# Designing a minibinder for a Piscirickettsiaceae thioredoxin domain-containing protein

The target is a thioredoxin domain-containing protein from Piscirickettsiaceae.

Target sequence: MLKPIFLSTKMRQLSAVLTLSIALLSVNSDAHAGEILPLAVDLQKSGQIATKNKVPVVIFATATWCNYCKKLEQNILYPLLQTTDLENYAQFSQLVLDKSHWMMKDFNGSDIEMKTLGPKLGVIVAPTTLFFDGEGNQIADPIIGLTLEEFYPGNLERAINQALAKLGNDKRVDIYKMVEESKVNYQPQ

Starting binder: QFLSIEDLLENAKDKEDFVDLVMENYKTNFLDDDDDDDEEEELLEEAYERAEKIFEKYWDQFKAQQQ

Predicted structure:
Amino acid sequence: MLKPIFLSTKMRQLSAVLTLSIALLSVNSDAHAGEILPLAVDLQKSGQIATKNKVPVVIFATATWCNYCKKLEQNILYPLLQTTDLENYAQFSQLVLDKSHWMMKDFNGSDIEMKTLGPKLGVIVAPTTLFFDGEGNQIADPIIGLTLEEFYPGNLERAINQALAKLGNDKRVDIYKMVEESKVNYQPQ
Amino acid sequence: QFLSIEDLLENAKDKEDFVDLVMENYKTNFLDDDDDDDEEEELLEEAYERAEKIFEKYWDQFKAQQQ
């Protein structure tokens, strides 16, 4: 969701300002144009961005052969992240729990394997969704498992909004409204 | 093999069984050879407590859905 164009402008540089504004939105949205849900390779950087923007770091802890993880990704996360502005309200990343040798940076910048970080963050089953501030402190209750697919978006919304409030951000997500707006703004994919 | 919470709840008969299943799944998937026994023991204690809380939060909901 966004403010479509009413921040700018004055003057005869409207074409250049519009082009620059589009480029800035692209840069601010993400550097991962080809990835829907990026791996959690650098939580120190994600945490710094999250602190600056007053949004949570949201980690989806999954395993490679986990059927319910695949259902969560395919039926809920990919559609939401591809079709809504939800990425503007959190730093999203995926932590893969069962891959040896996948190195990453923890919130404090220390090198660690993803397999080791999961338990350190309190993950004991997959899928688990975690909500942190930029320093790695939990700021909303985790979502354990998938339960029923229709309930997960509401749980995600509630947790993100709890985290935004704790971070002093007055913005809130309404996932149902975001999904309805994406249908009106139709993307012919 | 990682088991989802749904698989663990479906296969468990009660709290003690669920916690045992979670702890076996945890040890198999998250713990390697012991480099540090003290760190491993602390992780196991924390996992046990979380498994109990997960059972208490989700068991009744899960069973109601199966009825």
């Amino acid at each position: 969701m966004l403010k479509p164009i009413f921040l700018s402008t004055k003057m005869r540089q409207l074409s250049a300002v519009l082009t620059l504004s589009i480029a800035l939105l692209s840069v601010n949205s993400d550097a991962h144009a080809g990835e829907i849900l990026p791996l959690a390779v650098d939580l120190q950087k994600s945490g710094q961005i999250a602190t600056k923007n007053k949004v949570p770091v949201v980690i989806f802890a999954t395993a490679t052969w986990c059927n319910y993880c695949k259902k969560l990704e395919q039926n809920i996360l990919y559609p939401l992240l591809q079709t809504t502005d939800l990425e503007n309200y959190a730093q999203f990343s995926q932590l893969v729990l069962d891959k040896s040798h996948w190195m990453m940076k923890d919130f404090n910048g220390s090198d660690i394997e993803m397999k080791t970080l999961g338990p350190k963050l309190g993950v004991i089953v997959a899928p688990t969704t975690l909500f942190f501030d930029g320093e790695g402190n939990q700021i909303a209750d985790p979502i354990i498992g998938l339960t029923l697919e229709e309930f997960y978006p509401g749980n995600l919304e509630r947790a993100i909004n709890q985290a935004l409030a704790k971070l002093g951000n007055d913005k809130r997500v309404d996932i149902y409204k975001m999904v309805e707006e994406s249908k009106v703004n139709y993307q012919p994919q | 093999q990682f088991l989802s919470i749904e698989d663990l709840l479906e296969n468990a008969k009660d709290k003690e069984d669920f916690v045992d299943l979670v702890m076996e799944n945890y040890k198999t998937n998250f713990l390697d050879d012991d480099d540090d026994d003290d760190e491993e023991e602390e992780l196991l204690e924390e996992a046990y407590e979380r498994a109990e809380k997960i059972f208490e939060k989700y068991w009744d909901q899960f069973k109601a859905q199966q009825q």

All structures and binding outcomes here are computed predictions, and none comes from an experiment.

## Helix 1 and the N-terminus

What does p.Asp7Glu do in the binder's first helix? Predicted binding improves greatly. Asp7 only grazes target Tyr68, whereas glutamate, one methylene longer, lies against it, probably thanks to that extra reach. Binder Ile5 also gains target Leu148, and binder Glu6 adds a hydrogen bond to target Thr147. This variant becomes the template, the design on which further mutations are made.

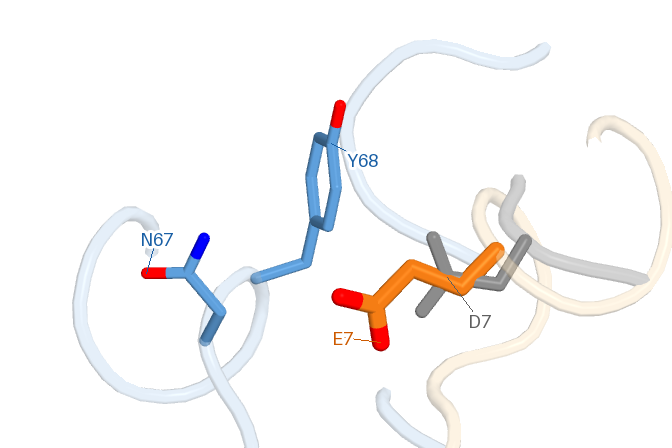
p.Asp7Glu beside target Asn67 and Tyr68, with the old side chain gray, the new one orange and target residues blue. These views use one predicted model apiece and draw its polar contacts as dashes; a bond that most other predictions lack is treated as absent in the text.

How does the template respond to p.Phe2Glu with p.Ile54Met? Predicted binding falls sharply, and no reliable pose emerges. In the template, Phe2 rests on target Ala63, Cys66 and Ala126, and Ile54 in helix 3 meets target Ile124. A charge may suit the first, largely nonpolar patch poorly, or flexible methionine may fit the second badly. The template stays.

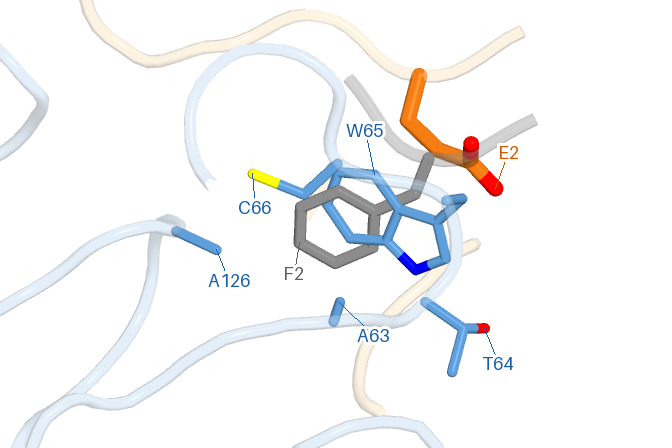
p.Phe2Glu near target Ala63, Trp65, Cys66 and Ala126.

## Helices 2 and 3

What about p.Lys15Glu together with p.Arg50Lys? Predicted binding is improved. Binder position 15 has no lasting target contact either way. Arg50 lies against target Gly122 and Ile124, while Lys50 keeps Ile124 and hydrogen-bonds to the Gly122 backbone. That bond may help, but neither mutation is tested alone. Both enter the template.

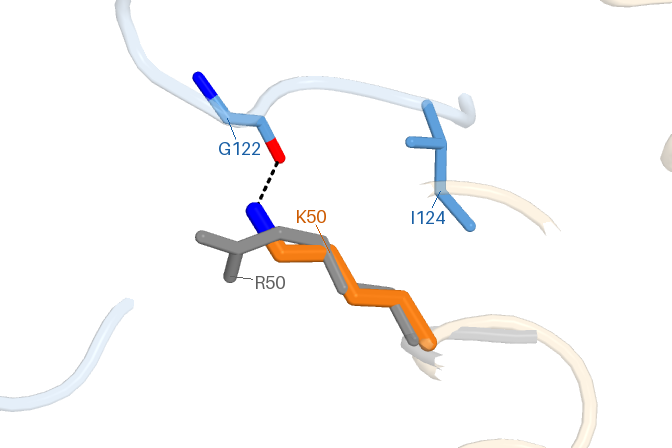
p.Arg50Lys beside target Gly122 and Ile124.

Can leucine stand in for a helix 2 tyrosine, as in p.Tyr26Leu? Predicted binding is much reduced. Tyr26 spans target Pro119 and Ile124, but leucine reaches only Ile124, and binder Phe30 loses target Val123, Ile124 and Val125. The broad ring seems both to cover the proline and to support its neighbor, so Tyr26 remains.

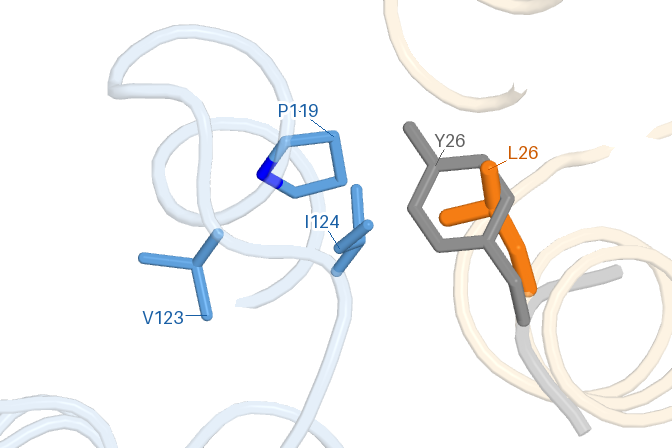
p.Tyr26Leu facing target Pro119, Val123 and Ile124.

What follows from p.Glu39Asp and p.Lys57Asn, both in helix 3? A steep drop in predicted binding follows, with no dependable pose. Glu39 has no persistent target contact, but Lys57 forms a salt bridge with target Glu149, which short, neutral asparagine cannot reproduce. That is the likelier cause, though the pair leaves it unproven. Neither is kept.

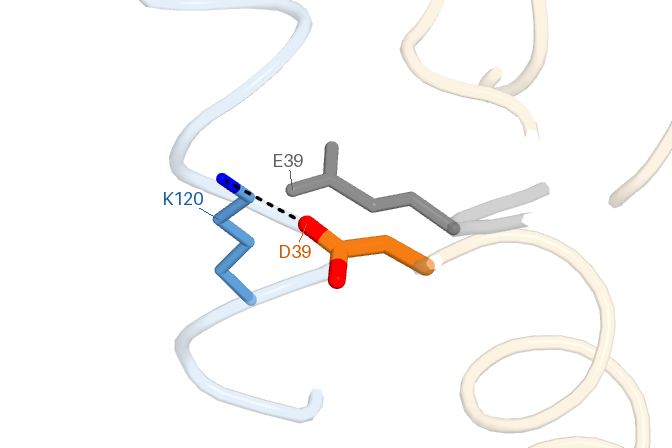
p.Glu39Asp with target Lys120.

Suppose valine goes in twice, through p.Leu9Val and p.Phe30Val? The variant has far lower predicted binding. In helix 1, Leu9 touches target Leu148, which valine no longer holds. In helix 2, Phe30 covers target Leu97, Val123, Ile124 and Val125, whereas Val30 meets only Pro119. Valine is probably too short at one or both sites, and the template stands.

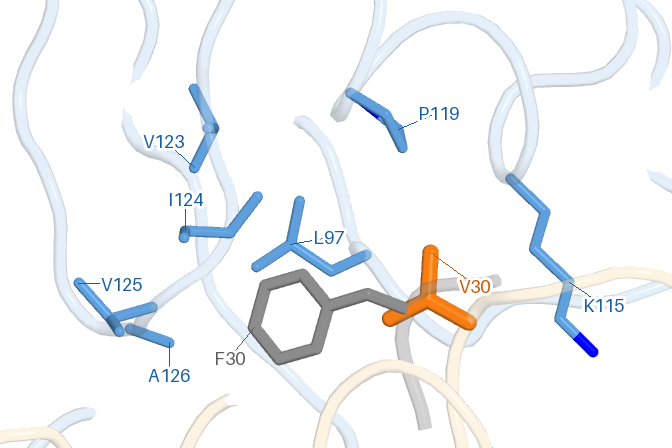
p.Phe30Val among target Leu97, Pro119, Val123, Ile124 and Val125.

How do p.Phe30Leu and p.Leu43Ala fare? Predicted binding is greatly reduced. Leu30 keeps target Leu97 and Ile124 but gives up Val123 and Val125. In helix 3, Ala43 loses leucine's contact with target Pro119, and binder Leu31 leaves that proline too. Thinner hydrophobic cover could explain the result, without telling us which mutation matters more. The pair is discarded.

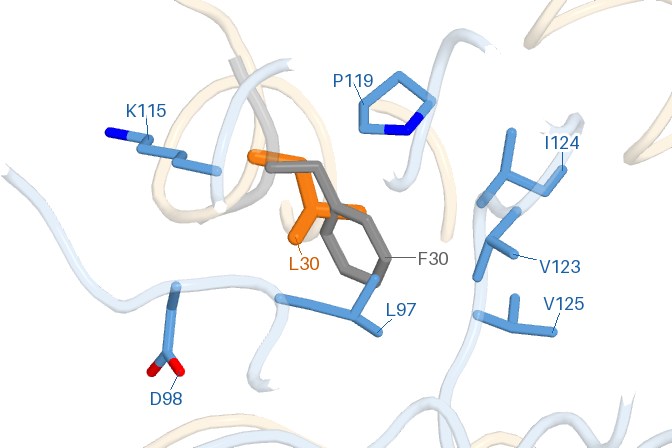
p.Phe30Leu among target Leu97, Pro119, Val123, Ile124 and Val125.

What happens with p.Tyr26Lys alone? Predicted binding drops heavily, and the binder cannot be placed with confidence. Lysine offers a flexible chain and a charge where tyrosine lays a ring over target Pro119 and Ile124. As with leucine, the missing flat surface is a plausible reason. The template keeps tyrosine.

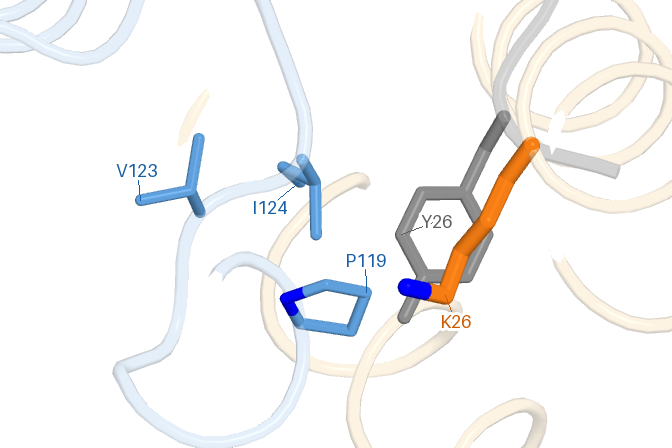
p.Tyr26Lys facing target Pro119, Val123 and Ile124.

## Around target Tyr68, Ile124 and Leu148

What do p.Ser4Asn and p.Glu6Phe do at the start of helix 1? They greatly reduce predicted binding and leave the pose uncertain. Ser4 sits against target Tyr68. Glu6 touches target Tyr68 and Leu148 and hydrogen-bonds to the backbone of Leu146 and Thr147. A phenylalanine side chain cannot make those bonds, although the larger residue at position 4 may also hurt. Neither is adopted.

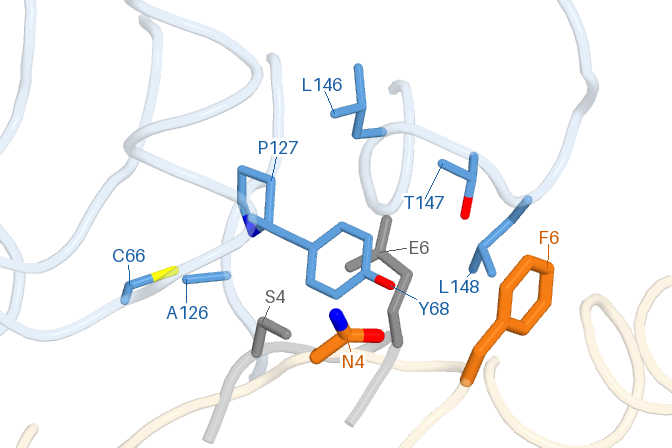
p.Glu6Phe and p.Ser4Asn near target Tyr68, Leu146, Thr147 and Leu148, with the variant laid onto the template's pose.

What if two glutamates are shortened, by p.Glu7Asp and p.Glu40Asp? Predicted binding is much weaker. Binder position 40 has no consistent target contact in either form. Asp7 again only brushes target Tyr68, and binder Ile5 and Leu9 lose target Leu148. This mirrors the first variant and points mainly to position 7. Both glutamates stay.

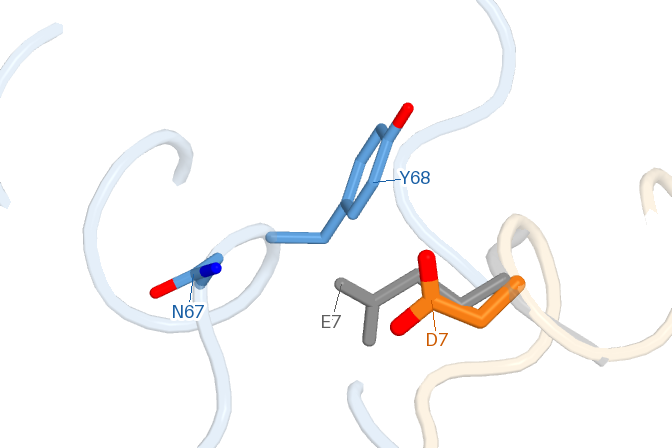
p.Glu7Asp beside target Asn67 and Tyr68.

What comes of pairing p.Tyr26Leu with p.Asn29Leu? A large reduction in predicted binding results. Leu29 settles against target Asp98, which asparagine hardly reaches. But Leu26 again misses target Pro119, and binder Phe30 shifts onto that proline, leaving target Leu97, Val123 and Ile124. The new contact apparently cannot make up for the tyrosine, so the template is retained.

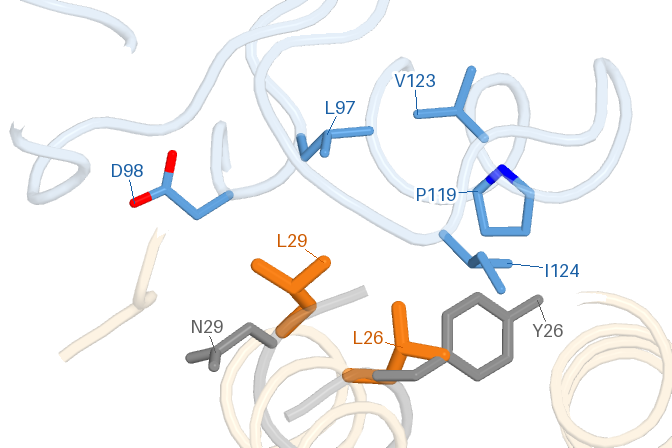
p.Asn29Leu and p.Tyr26Leu near target Leu97, Asp98, Pro119 and Ile124.

Can the tyrosine move along helix 2, with p.Tyr26Thr and p.Phe30Tyr? Predicted binding is far poorer, with no credible pose. Threonine lacks the ring that covers target Pro119 and Ile124, and Tyr30 brings a hydroxyl to the hydrophobic patch around target Leu97 and Val125. The other position 26 variants suggest that losing Tyr26 could be enough. Both mutations are dropped.

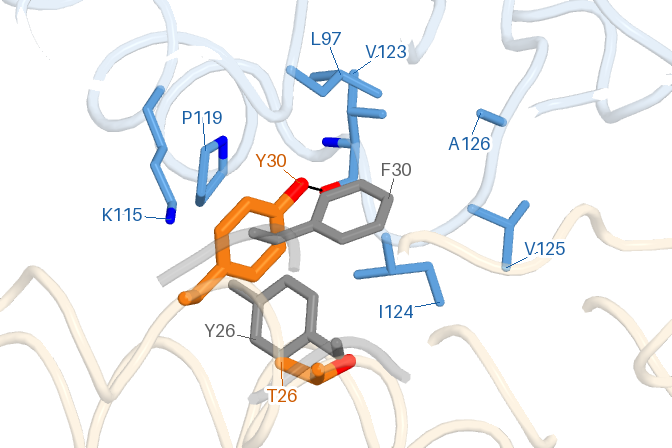
p.Phe30Tyr and p.Tyr26Thr near target Leu97, Pro119, Ile124 and Val125.

How does helix 3 take p.Ile54Val with p.Tyr58Asn? Predicted binding declines steeply, and no pose is well supported. Ile54 contacts target Ile124, while Tyr58 lies across target Ile144, Leu148 and Glu149 and hydrogen-bonds to that glutamate. Both replacements are smaller, and losing the ring is plausibly the greater cost. The template is left as it is.

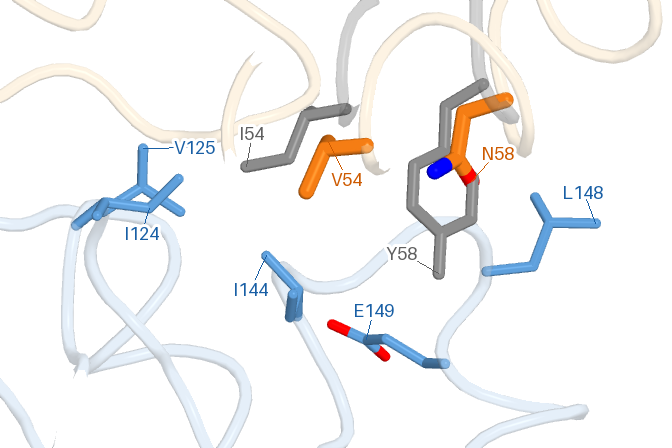
p.Tyr58Asn and p.Ile54Val near target Ile124, Ile144, Leu148 and Glu149.

## Around target Trp65 and Tyr68

What happens when p.Phe2Gly accompanies p.Phe30Leu? Predicted binding is improved. Gly2 gives up target Ala63, Cys66 and Ala126 and only skims Trp65. Leu30 keeps target Leu97 and Ile124, trading Val123 and Val125 for Trp65. Binder Asn29 also gains Trp65, plus a backbone hydrogen bond with target Lys115.

Removing Phe2 may let helix 2 approach the tryptophan, though neither mutation is isolated. Leu30 is evidently acceptable here, so its earlier setback may reflect p.Leu43Ala or the presence of Phe2. This variant becomes the template.

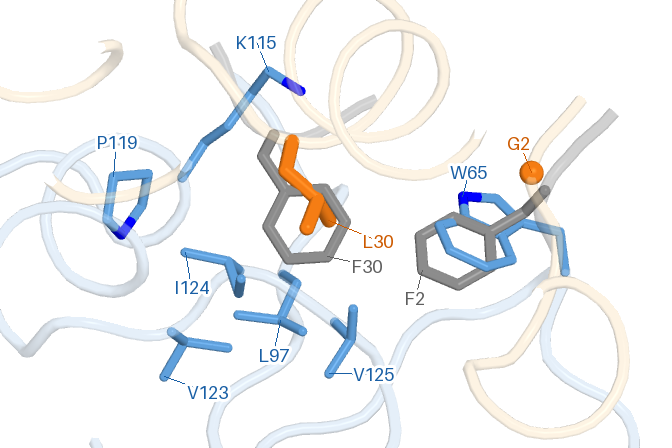
p.Phe30Leu and p.Phe2Gly near target Trp65, Leu97, Lys115 and Ile124.

What do p.Glu7Gly and p.Leu8Asp do to helix 1? Predicted binding is sharply reduced, and the pose becomes unreliable. Glycine removes the side chain that reaches target Tyr68, while aspartate puts a charge where Leu8 lightly touches target Val125. Both residues also tend to destabilize helices, which may contribute. Neither is carried forward.

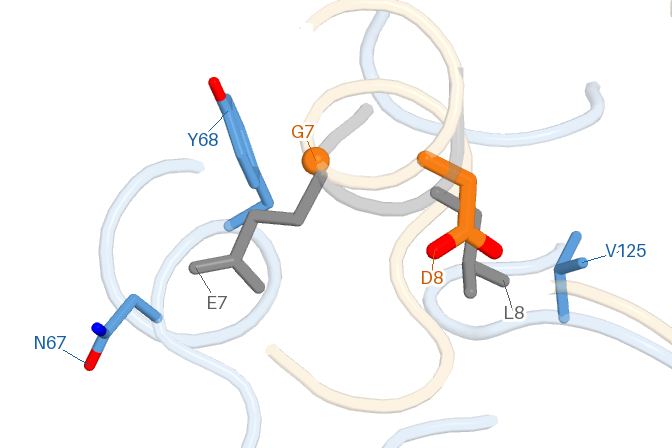
p.Glu7Gly and p.Leu8Asp near target Asn67, Tyr68 and Val125.

What about a pair of aspartates, p.Ser4Asp and p.Asn25Asp? Predicted binding suffers a large loss, with no trustworthy pose. Ser4 adjoins target Tyr68, and Asn25 in helix 2 makes only glancing contact with target Trp65. Position 4 may need a small residue, consistent with the asparagine variant, but these contacts do not settle the cause. The template stays.

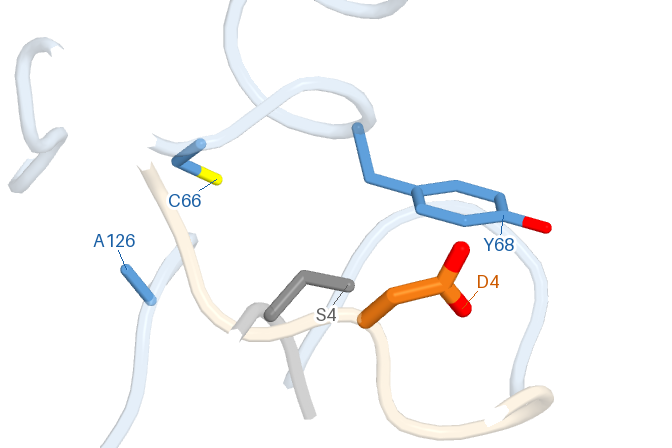
p.Ser4Asp near target Cys66, Tyr68 and Ala126, with the variant laid onto the template's pose.

Does side-chain branching matter in p.Leu30Ile? Predicted binding is essentially unchanged. Isoleucine keeps target Trp65 and Leu97 and exchanges Ile124 for Val125. Binder Glu7 gains a hydrogen bond to target Asn67, while binder Asn29 loses its bond with target Lys115. These trades seem to balance, and the template keeps leucine.

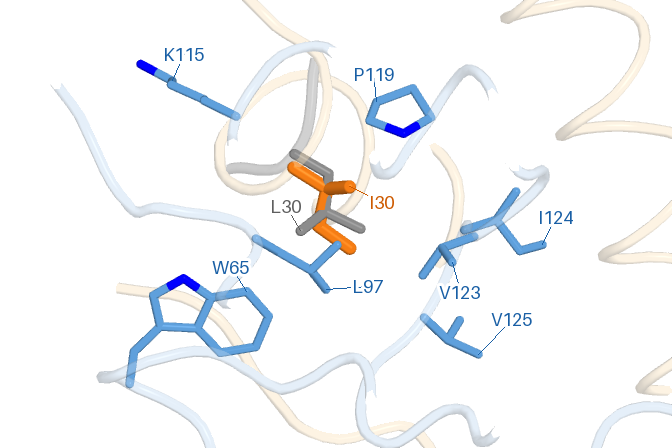
p.Leu30Ile among target Trp65, Leu97, Ile124 and Val125.

## What this target wants from a binder

The best design carries p.Phe2Gly, p.Asp7Glu, p.Lys15Glu, p.Phe30Leu and p.Arg50Lys. Its modelled interface is confident, and its predicted binding is greatly improved over the start.

Final binder: QGLSIEELLENAKDEEDFVDLVMENYKTNLLDDDDDDDEEEELLEEAYEKAEKIFEKYWDQFKAQQQ

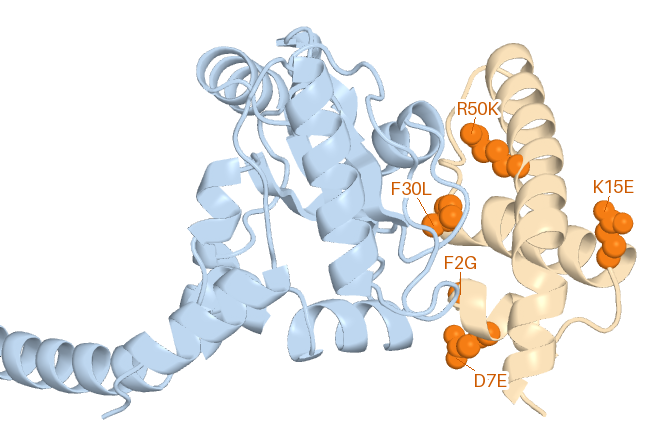
The final complex, with the target pale blue, the binder pale orange and side chains that differ from the start as orange spheres.

In helix 1, the predictions favor glutamate at binder position 7, long enough to reach target Tyr68. They also favor keeping small Ser4, Glu6 for the backbone of target Leu146 and Thr147, and hydrophobic Ile5 and Leu9 against target Leu148.

In helix 2, they favor the Tyr26 ring over target Pro119 and Ile124. With glycine at binder position 2, either leucine or isoleucine at position 30 suits target Trp65 and Leu97.

In helix 3, the favored design has Leu43 on target Pro119, Lys50 and Ile54 on target Ile124, Lys57 paired with target Glu149, and Tyr58 across target Ile144, Leu148 and Glu149. Support for these rests on modelled contacts and paired mutations, so their individual importance is less certain.

The predictions argue most directly against leucine or lysine at binder position 26 and aspartate at position 7. More tentatively, they discourage removing the hydrogen-bonding side chain of Glu6, the charge of Lys57, or the bulk that covers target Pro119 and Leu148.